# Interface edits in a minibinder against a PadR-like regulator

The target was a PadR-like family transcriptional regulator from Actinomycetes.

Target sequence: MTLPTRLVLGVLLEDADRPRYGLELCRTTGLPSGTVHPILARLELRGWVCSEWEEVDPREQGRPRRRYYRLVPDAVPVAQTAVARAHRSLERLRRSADGA

Starting binder sequence: SDPELRRLLKRFLAIYDRLADLLFQIMNAKSMKTWRRIRAEMLKAMKEFKEVYKEIRAKFPGRREIMAALNYVYGDMMAGAQEGIREEYERLMQ

A model of the two together, with the target as the first chain:
């Protein structure tokens, strides 16, 4: 799991029941749209993320419809474990490299 | 706090950060020329990453918590780098 993927999953895991728009994920992670959207597509292919289009008329909103994303409920435990393990492992190495 | 272990871990983490940046770049590649250049840089960095990983494992096998973290971070990044190269090739060939 790459660092960008871990950041996206971390945001989704903070409130797993609340769907997130792609722009929200970009702003919260600090990652560009060109990085976030391919990550979401791969997570969706893996079956960890699902998405739906918002139910609004683009003409009424003055913009295209946006997709929102959330973790598949059955994938929440495995995603949480993977993110937590990746974070702890990297932090252990960083502390050990600094002599802590 | 072994100075040699700290030095090797710093190099390991520096290569990790470089691979993360190259993954970001390859995901944003717009041409096969750019993809080929980034892939070459990634393969070189992956080779260096493997060399440092093997050296740390060989010299400090008894450092169980560090080895467990090292194995996980190494395996995760290497799998992610290989997957990223393949997936972005497929995207550009569509």
């Amino acid at each position: 799991m790459t660092l960008p993927t871990r950041l996206v999953l971390g945001v989704l895991l903070e409130d797993a029941d609340r769907p997130r728009y792609g722009l929200e994920l970009c702003r919260t992670t600090g990652l560009p749209s060109g990085t976030v959207h391919p990550i979401l597509a791969r997570l969706e292919l893996r079956g960890w993320v699902c998405s739906e289009w918002e139910e609004v008329d683009p003409r009424e909103q003055g913009r295209p419809r946006r997709r929102y994303y959330r973790l598949v409920p059955d994938a929440v435990p495995v995603a949480q474990t993977a993110v937590a393990r990746a974070h702890r492992s990297l932090e252990r190495l960083r502390r050990s490299a600094d002599g802590a | 706090s072994d100075p040699e272990l700290r030095r090797l871990l710093k190099r390991f983490l520096a290569i990790y950060d470089r691979l993360a940046d190259l993954l970001f770049q390859i995901m944003n590649a717009k041409s096969m020329k750019t993809w080929r250049r980034i892939r070459a840089e990634m393969l070189k960095a992956m080779k260096e990453f493997k060399e440092v990983y093997k050296e740390i494992r060989a010299k400090f096998p008894g450092r169980r918590e560090i080895m467990a973290a090292l194995n996980y971070v190494y395996g995760d990044m290497m799998a992610g780098a290989q997957e990223g190269i393949r997936e972005e090739y497929e995207r550009l060939m569509q």

All structures and binding outcomes here came from computation, not from experiment.

## The target's N-terminus and C-terminal helix

Round 1 tested D76M in binder helix 3, which was predicted to leave binding about the same. D76 had hydrogen-bonded to the backbone of target M1, whereas methionine lay against target A86. The nonpolar contact may have offset the lost bond, and the starting design stayed in place.

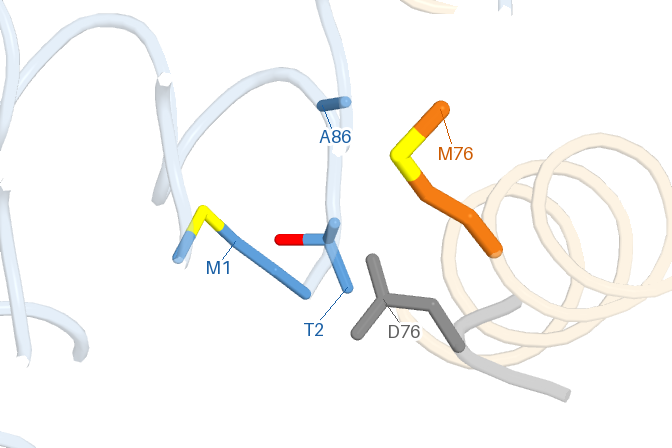
D76M near target M1, T2 and A86, with the old side chain gray, the new one orange and target residues blue. Throughout, dashed lines are the polar contacts of just the one model drawn; the text follows the consensus of the predictions, so the two can differ.

In round 2, E65K in helix 3 made little difference to predicted binding and was not kept. A salt bridge to target R92 gave way to contact between like charges. Tolerance of this reversal suggested that the bridge contributed little.

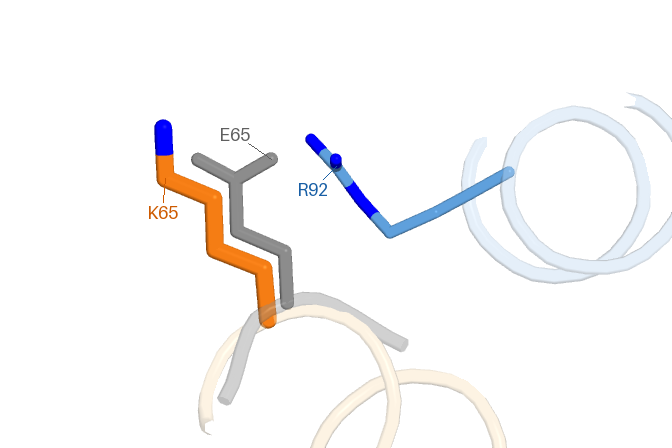
E65K beside target R92.

R6F, tried in binder helix 1 in round 3, had no clear effect on predicted binding and was set aside. The arginine had rested on target A97, while the ring reached G99, near the chain's end, where there was probably little surface to bury it.

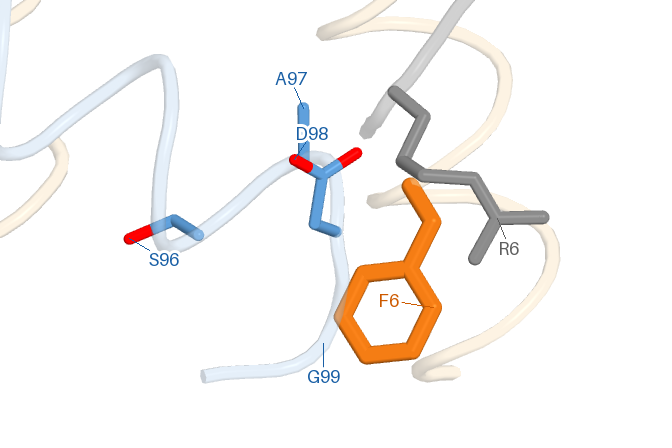
Binder edit R6F with target S96, A97, D98 and G99.

## The target's P32 loop and N-terminal segment

Round 4 introduced N28H in helix 1, an edit predicted to strengthen binding. Asparagine had hydrogen-bonded to target T35; histidine instead lay against P32 in the preceding loop. A flat ring can pair well with proline, although the binder's pose also shifted, so the gain may not have been purely local. This became the best design so far.

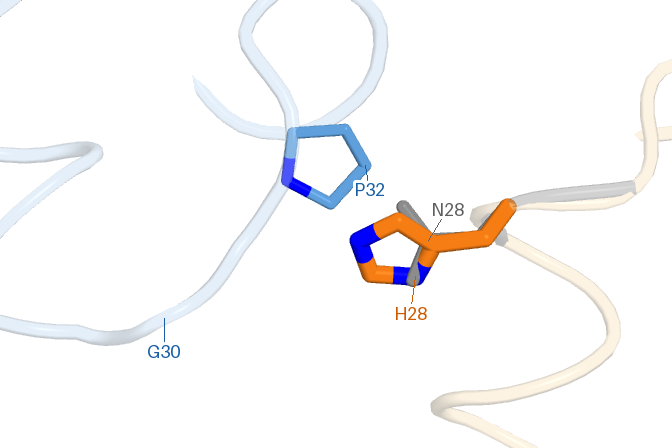
N28H with target G30 and P32, the old binder superimposed on the new pose.

With H28 in place, round 5 tested D76E, which was predicted to strengthen binding greatly. Aspartate in this pose formed a salt bridge with target R6 and a hydrogen bond to the target M1 backbone. Glutamate kept the bridge and traded the hydrogen bond for contact with target T2, while binder R91 gained contact with target G34. The extra methylene may have let the charge meet the arginine more comfortably. E76 was carried forward.

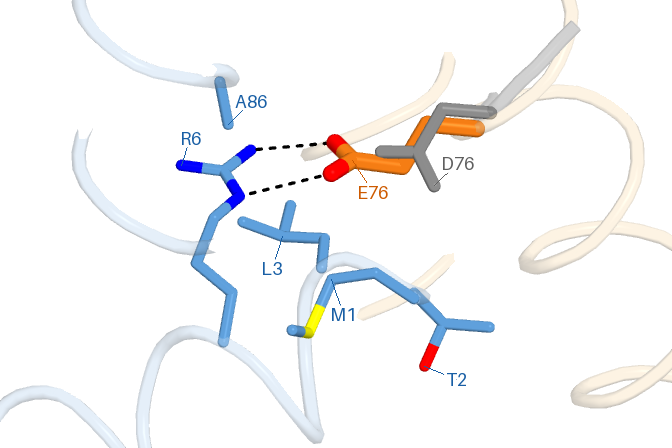
D76E among target M1, T2, L3, R6 and A86.

## Along the target's C-terminal helix

Y72F in helix 3, the edit of round 6, was predicted to weaken binding and was dropped. Either ring touched target R85, A86 and S89, so the local contacts did not explain why the hydroxyl mattered. Elsewhere, binder E83 lost its salt bridge to target R42, though this need not have been the cause.

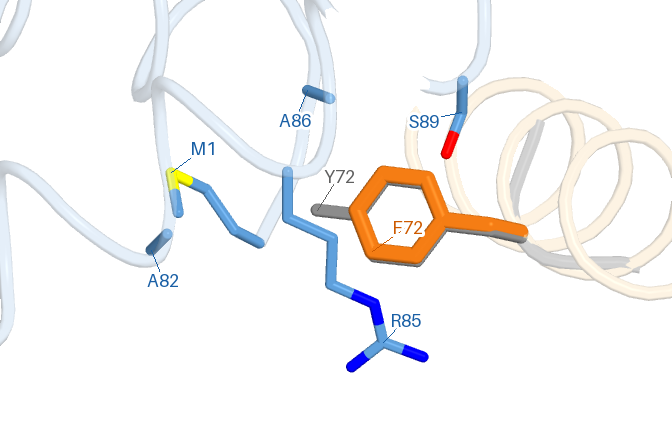
Y72F with target A82, R85, A86 and S89.

Round 7 placed K10R in helix 1, and predicted binding held steady. Arginine retained the contact with target A97 and added a hydrogen bond to its backbone. At this edge of the interface, competition from water may have made such a bond worth little. K10 remained.

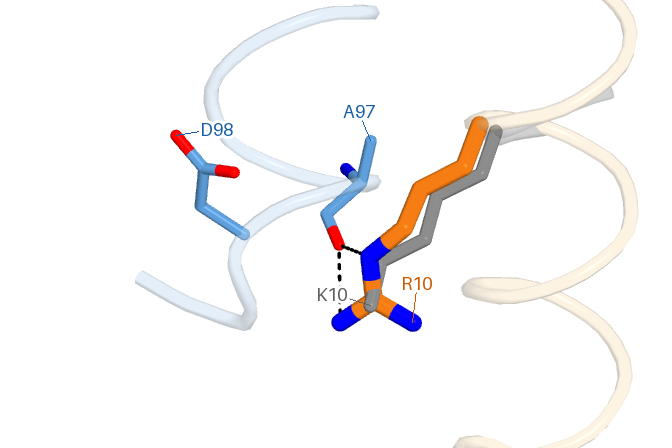
K10R beside target A97 and D98.

In round 8, binder edit R6T left predicted binding essentially unchanged and was not adopted. Threonine still touched target A97 but no longer reached G99, suggesting that neither length nor positive charge was needed here.

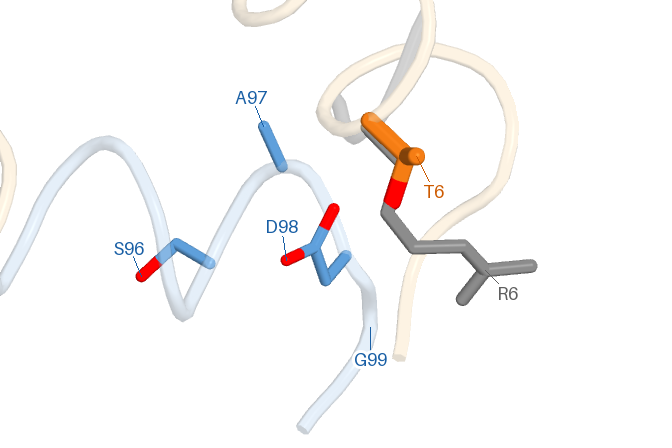
Binder edit R6T near target S96, A97, D98 and G99.

## The contact face of binder helix 1

Round 9 tested Y16F, which was predicted to weaken binding sharply. The ring stayed against target L90, but without the hydroxyl it could not hydrogen-bond to target R6. Binder L23, M27 and Y72 also lost contact with target P4, P32 and S89, respectively. The tyrosine, which was retained, probably helped seat the binder by holding the same arginine that paired with binder E76.

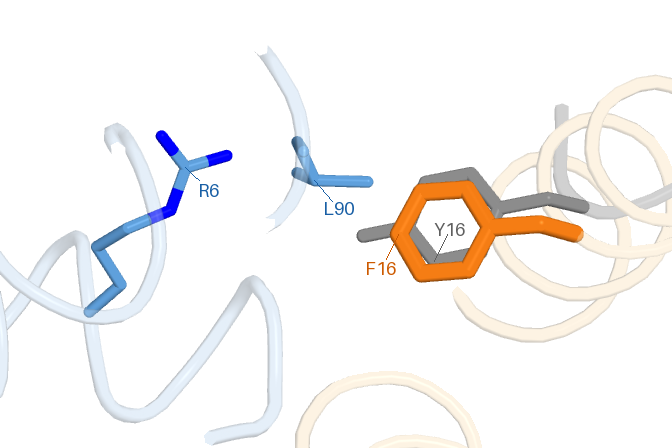
Y16F with target R6 and L90.

F24Q followed in round 10 and was also predicted to weaken binding greatly. Phenylalanine had rested against target L31, whereas glutamine only grazed G30 and L31. A flexible polar amide was probably a poor substitute for a broad ring beside leucine. A new hydrogen bond from binder E88 to target T35 did not compensate, and F24 stayed.

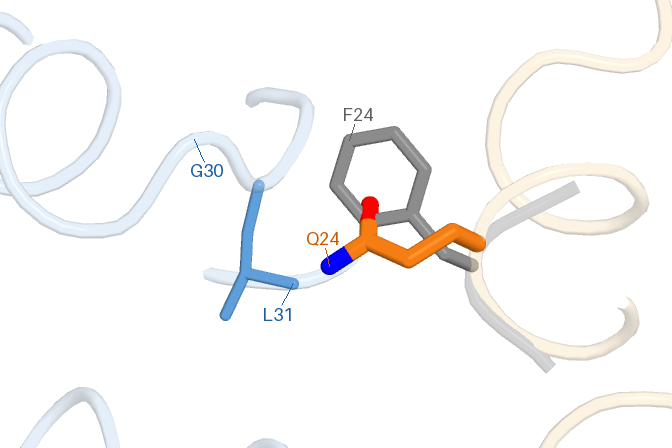
F24Q beside target G30 and L31.

For L13V in round 11, the prediction was little change in binding. The smaller valine still reached target L93 and R94. Changes elsewhere may have balanced out, as binder D17 gained a salt bridge to target R94 while binder I66 lost contact with target S96. Leucine was kept.

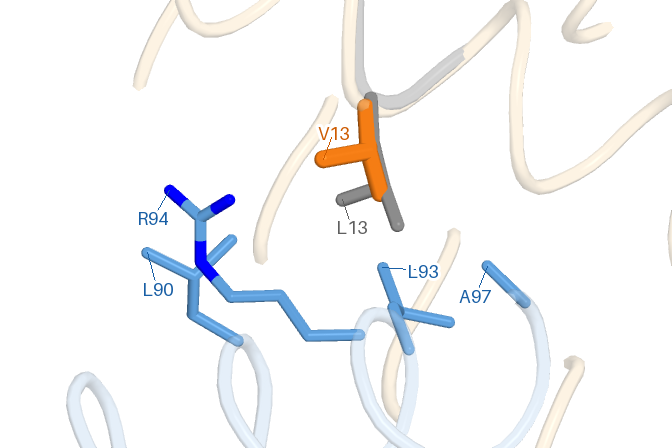
L13V with target L90, L93, R94 and A97.

Round 12 brought M27L, which was predicted to strengthen binding. Methionine had spread across target P4, L31, P32 and T35. Leucine touched only P32, and the neighbouring binder H28 gained contact with target L31. The compact, less flexible side chain may have let this end of the helix settle against the loop. L27 joined H28 and E76 in the best design so far.

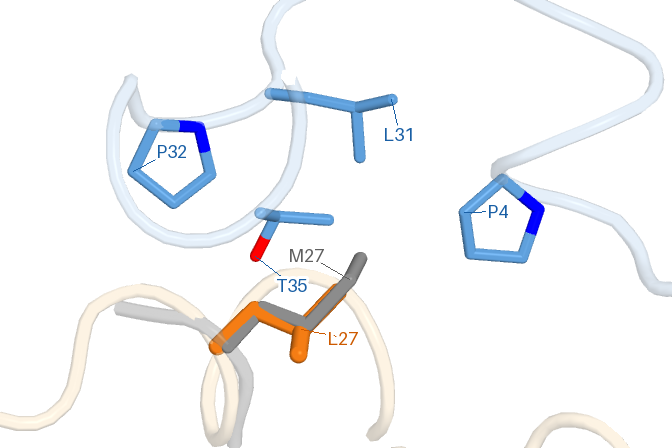
M27L among target P4, L31, P32 and T35.

## Around target R92, R42, L3 and A97

In round 13, E65Y was predicted to neither strengthen nor weaken binding appreciably, and it was not kept. Tyrosine replaced the salt bridge to target R92 by lying against that residue. Aromatic rings can associate favorably with arginine, so the exchange may have been roughly even.

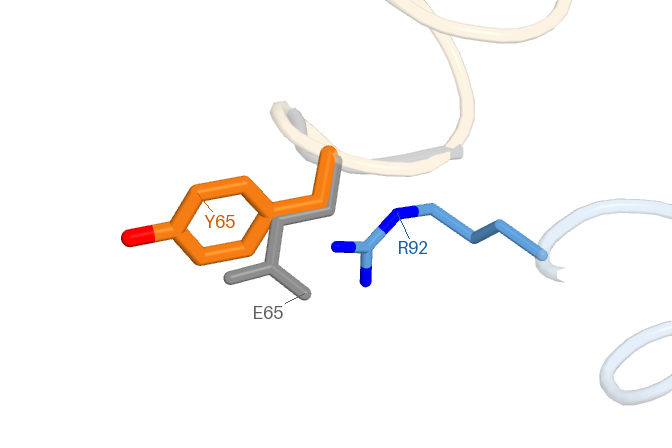
E65Y beside target R92.

Round 14 tried E83Q in helix 3, with no clear shift in predicted binding. The neutral amide gave up the salt bridge to target R42 and only brushed that residue and target T2. The bridge thus appeared dispensable, making its loss an unlikely explanation for the Y72F result. E83 remained.

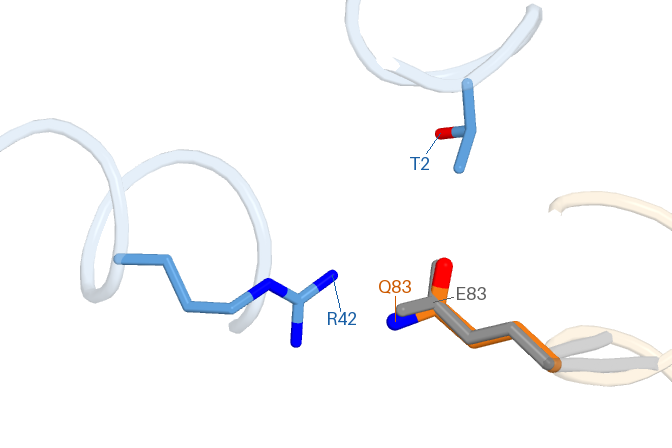
E83Q with target T2 and R42.

A20M, made in helix 1 in round 15, was predicted to weaken binding and was discarded. Alanine had scarcely reached target L3, and methionine made fuller contact with it. However, binder Y16 lost its hydrogen bond to target R6. The added bulk may have disturbed that interaction, consistent with the result for Y16F.

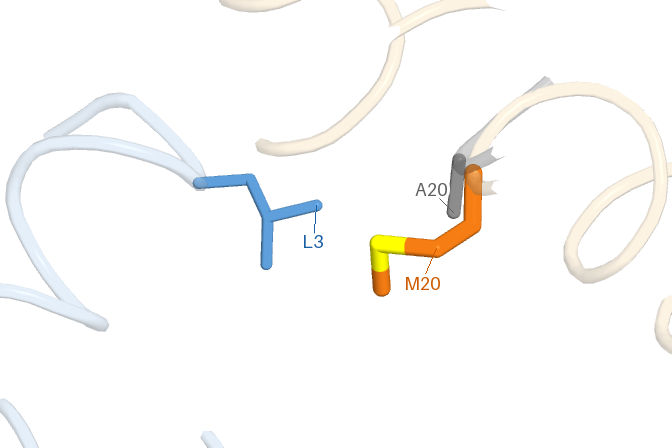
A20M beside target L3.

Round 16 retested K10R, now with L27 present, and predicted binding again stayed level. As before, arginine touched target A97 and hydrogen-bonded to its backbone without evident benefit, so lysine was retained.

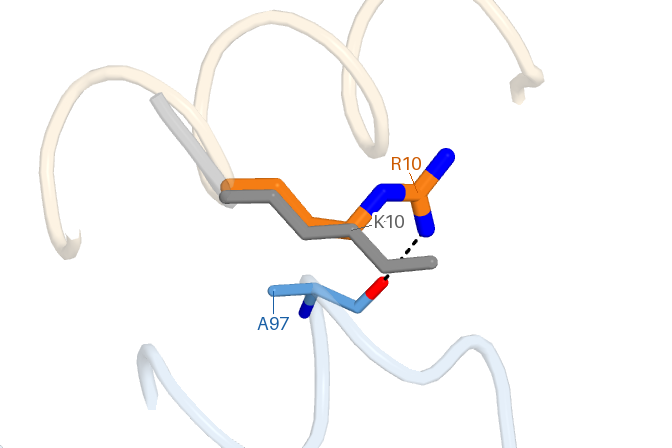
K10R next to target A97.

With E65W in round 17, binding was expected to remain about the same. The large ring lay against target R92 in place of the salt bridge, much as tyrosine had. This position appeared indifferent to both size and charge, and glutamate stayed.

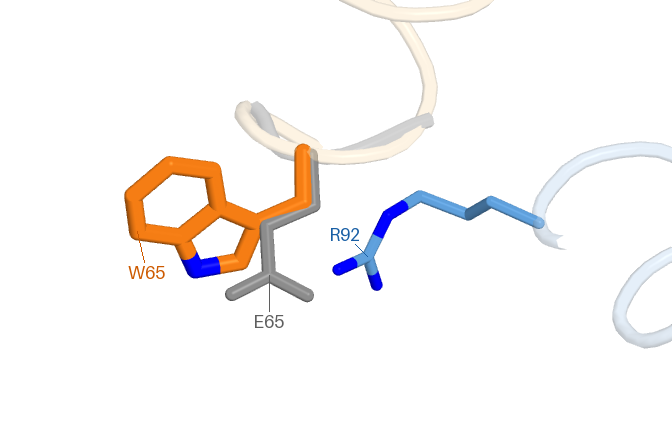
E65W beside target R92.

Round 18 tested E83D, which had little effect on modelled binding and was not adopted. The shorter acid lost the salt bridge to target R42 and made only marginal contact with target T2, again suggesting that the design did not depend on this bridge.

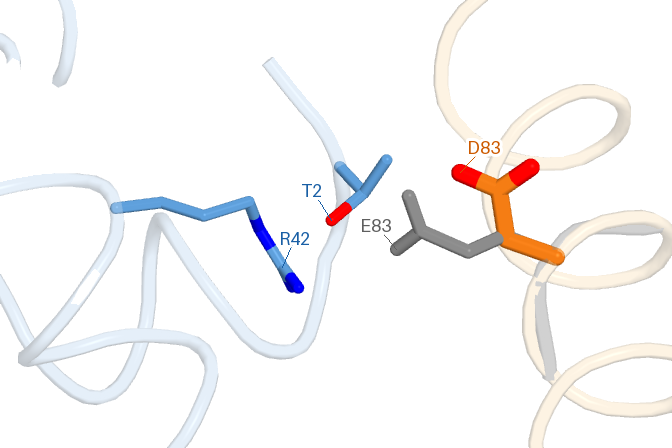
E83D with target T2 and R42.

## The whole interface

The best design overall carried N28H, D76E and M27L. Together these edits were predicted to strengthen binding greatly over the start, and the interface was modelled with confidence.

Final binder sequence: SDPELRRLLKRFLAIYDRLADLLFQILHAKSMKTWRRIRAEMLKAMKEFKEVYKEIRAKFPGRREIMAALNYVYGEMMAGAQEGIREEYERLMQ

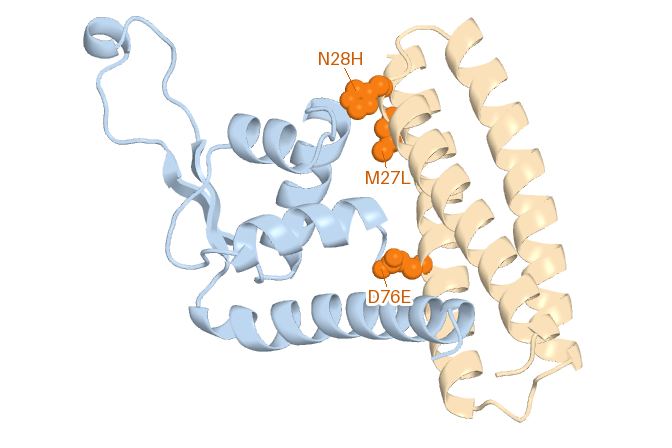
The final complex, with the target pale blue, the binder pale orange and side chains that differ from the start as orange spheres.

The predictions favored a binder that engaged target R6 with a glutamate at position 76 and a tyrosine hydroxyl at position 16. At the target loop from G30 to P32, they favored phenylalanine at binder position 24, leucine at 27 and histidine at 28. Along the target's C-terminal helix, tyrosine was preferred to phenylalanine at binder position 72. Nonpolar binder residues F12, A69, L70 and V73 surrounded target L93, although their importance was not tested.

Binder positions 6, 10, 13, 65 and 83 tolerated the substitutions tried without improving. The predictions argued against removing the hydroxyl of binder Y16 or Y72, replacing the ring of F24 with a polar amide, or enlarging A20 to methionine.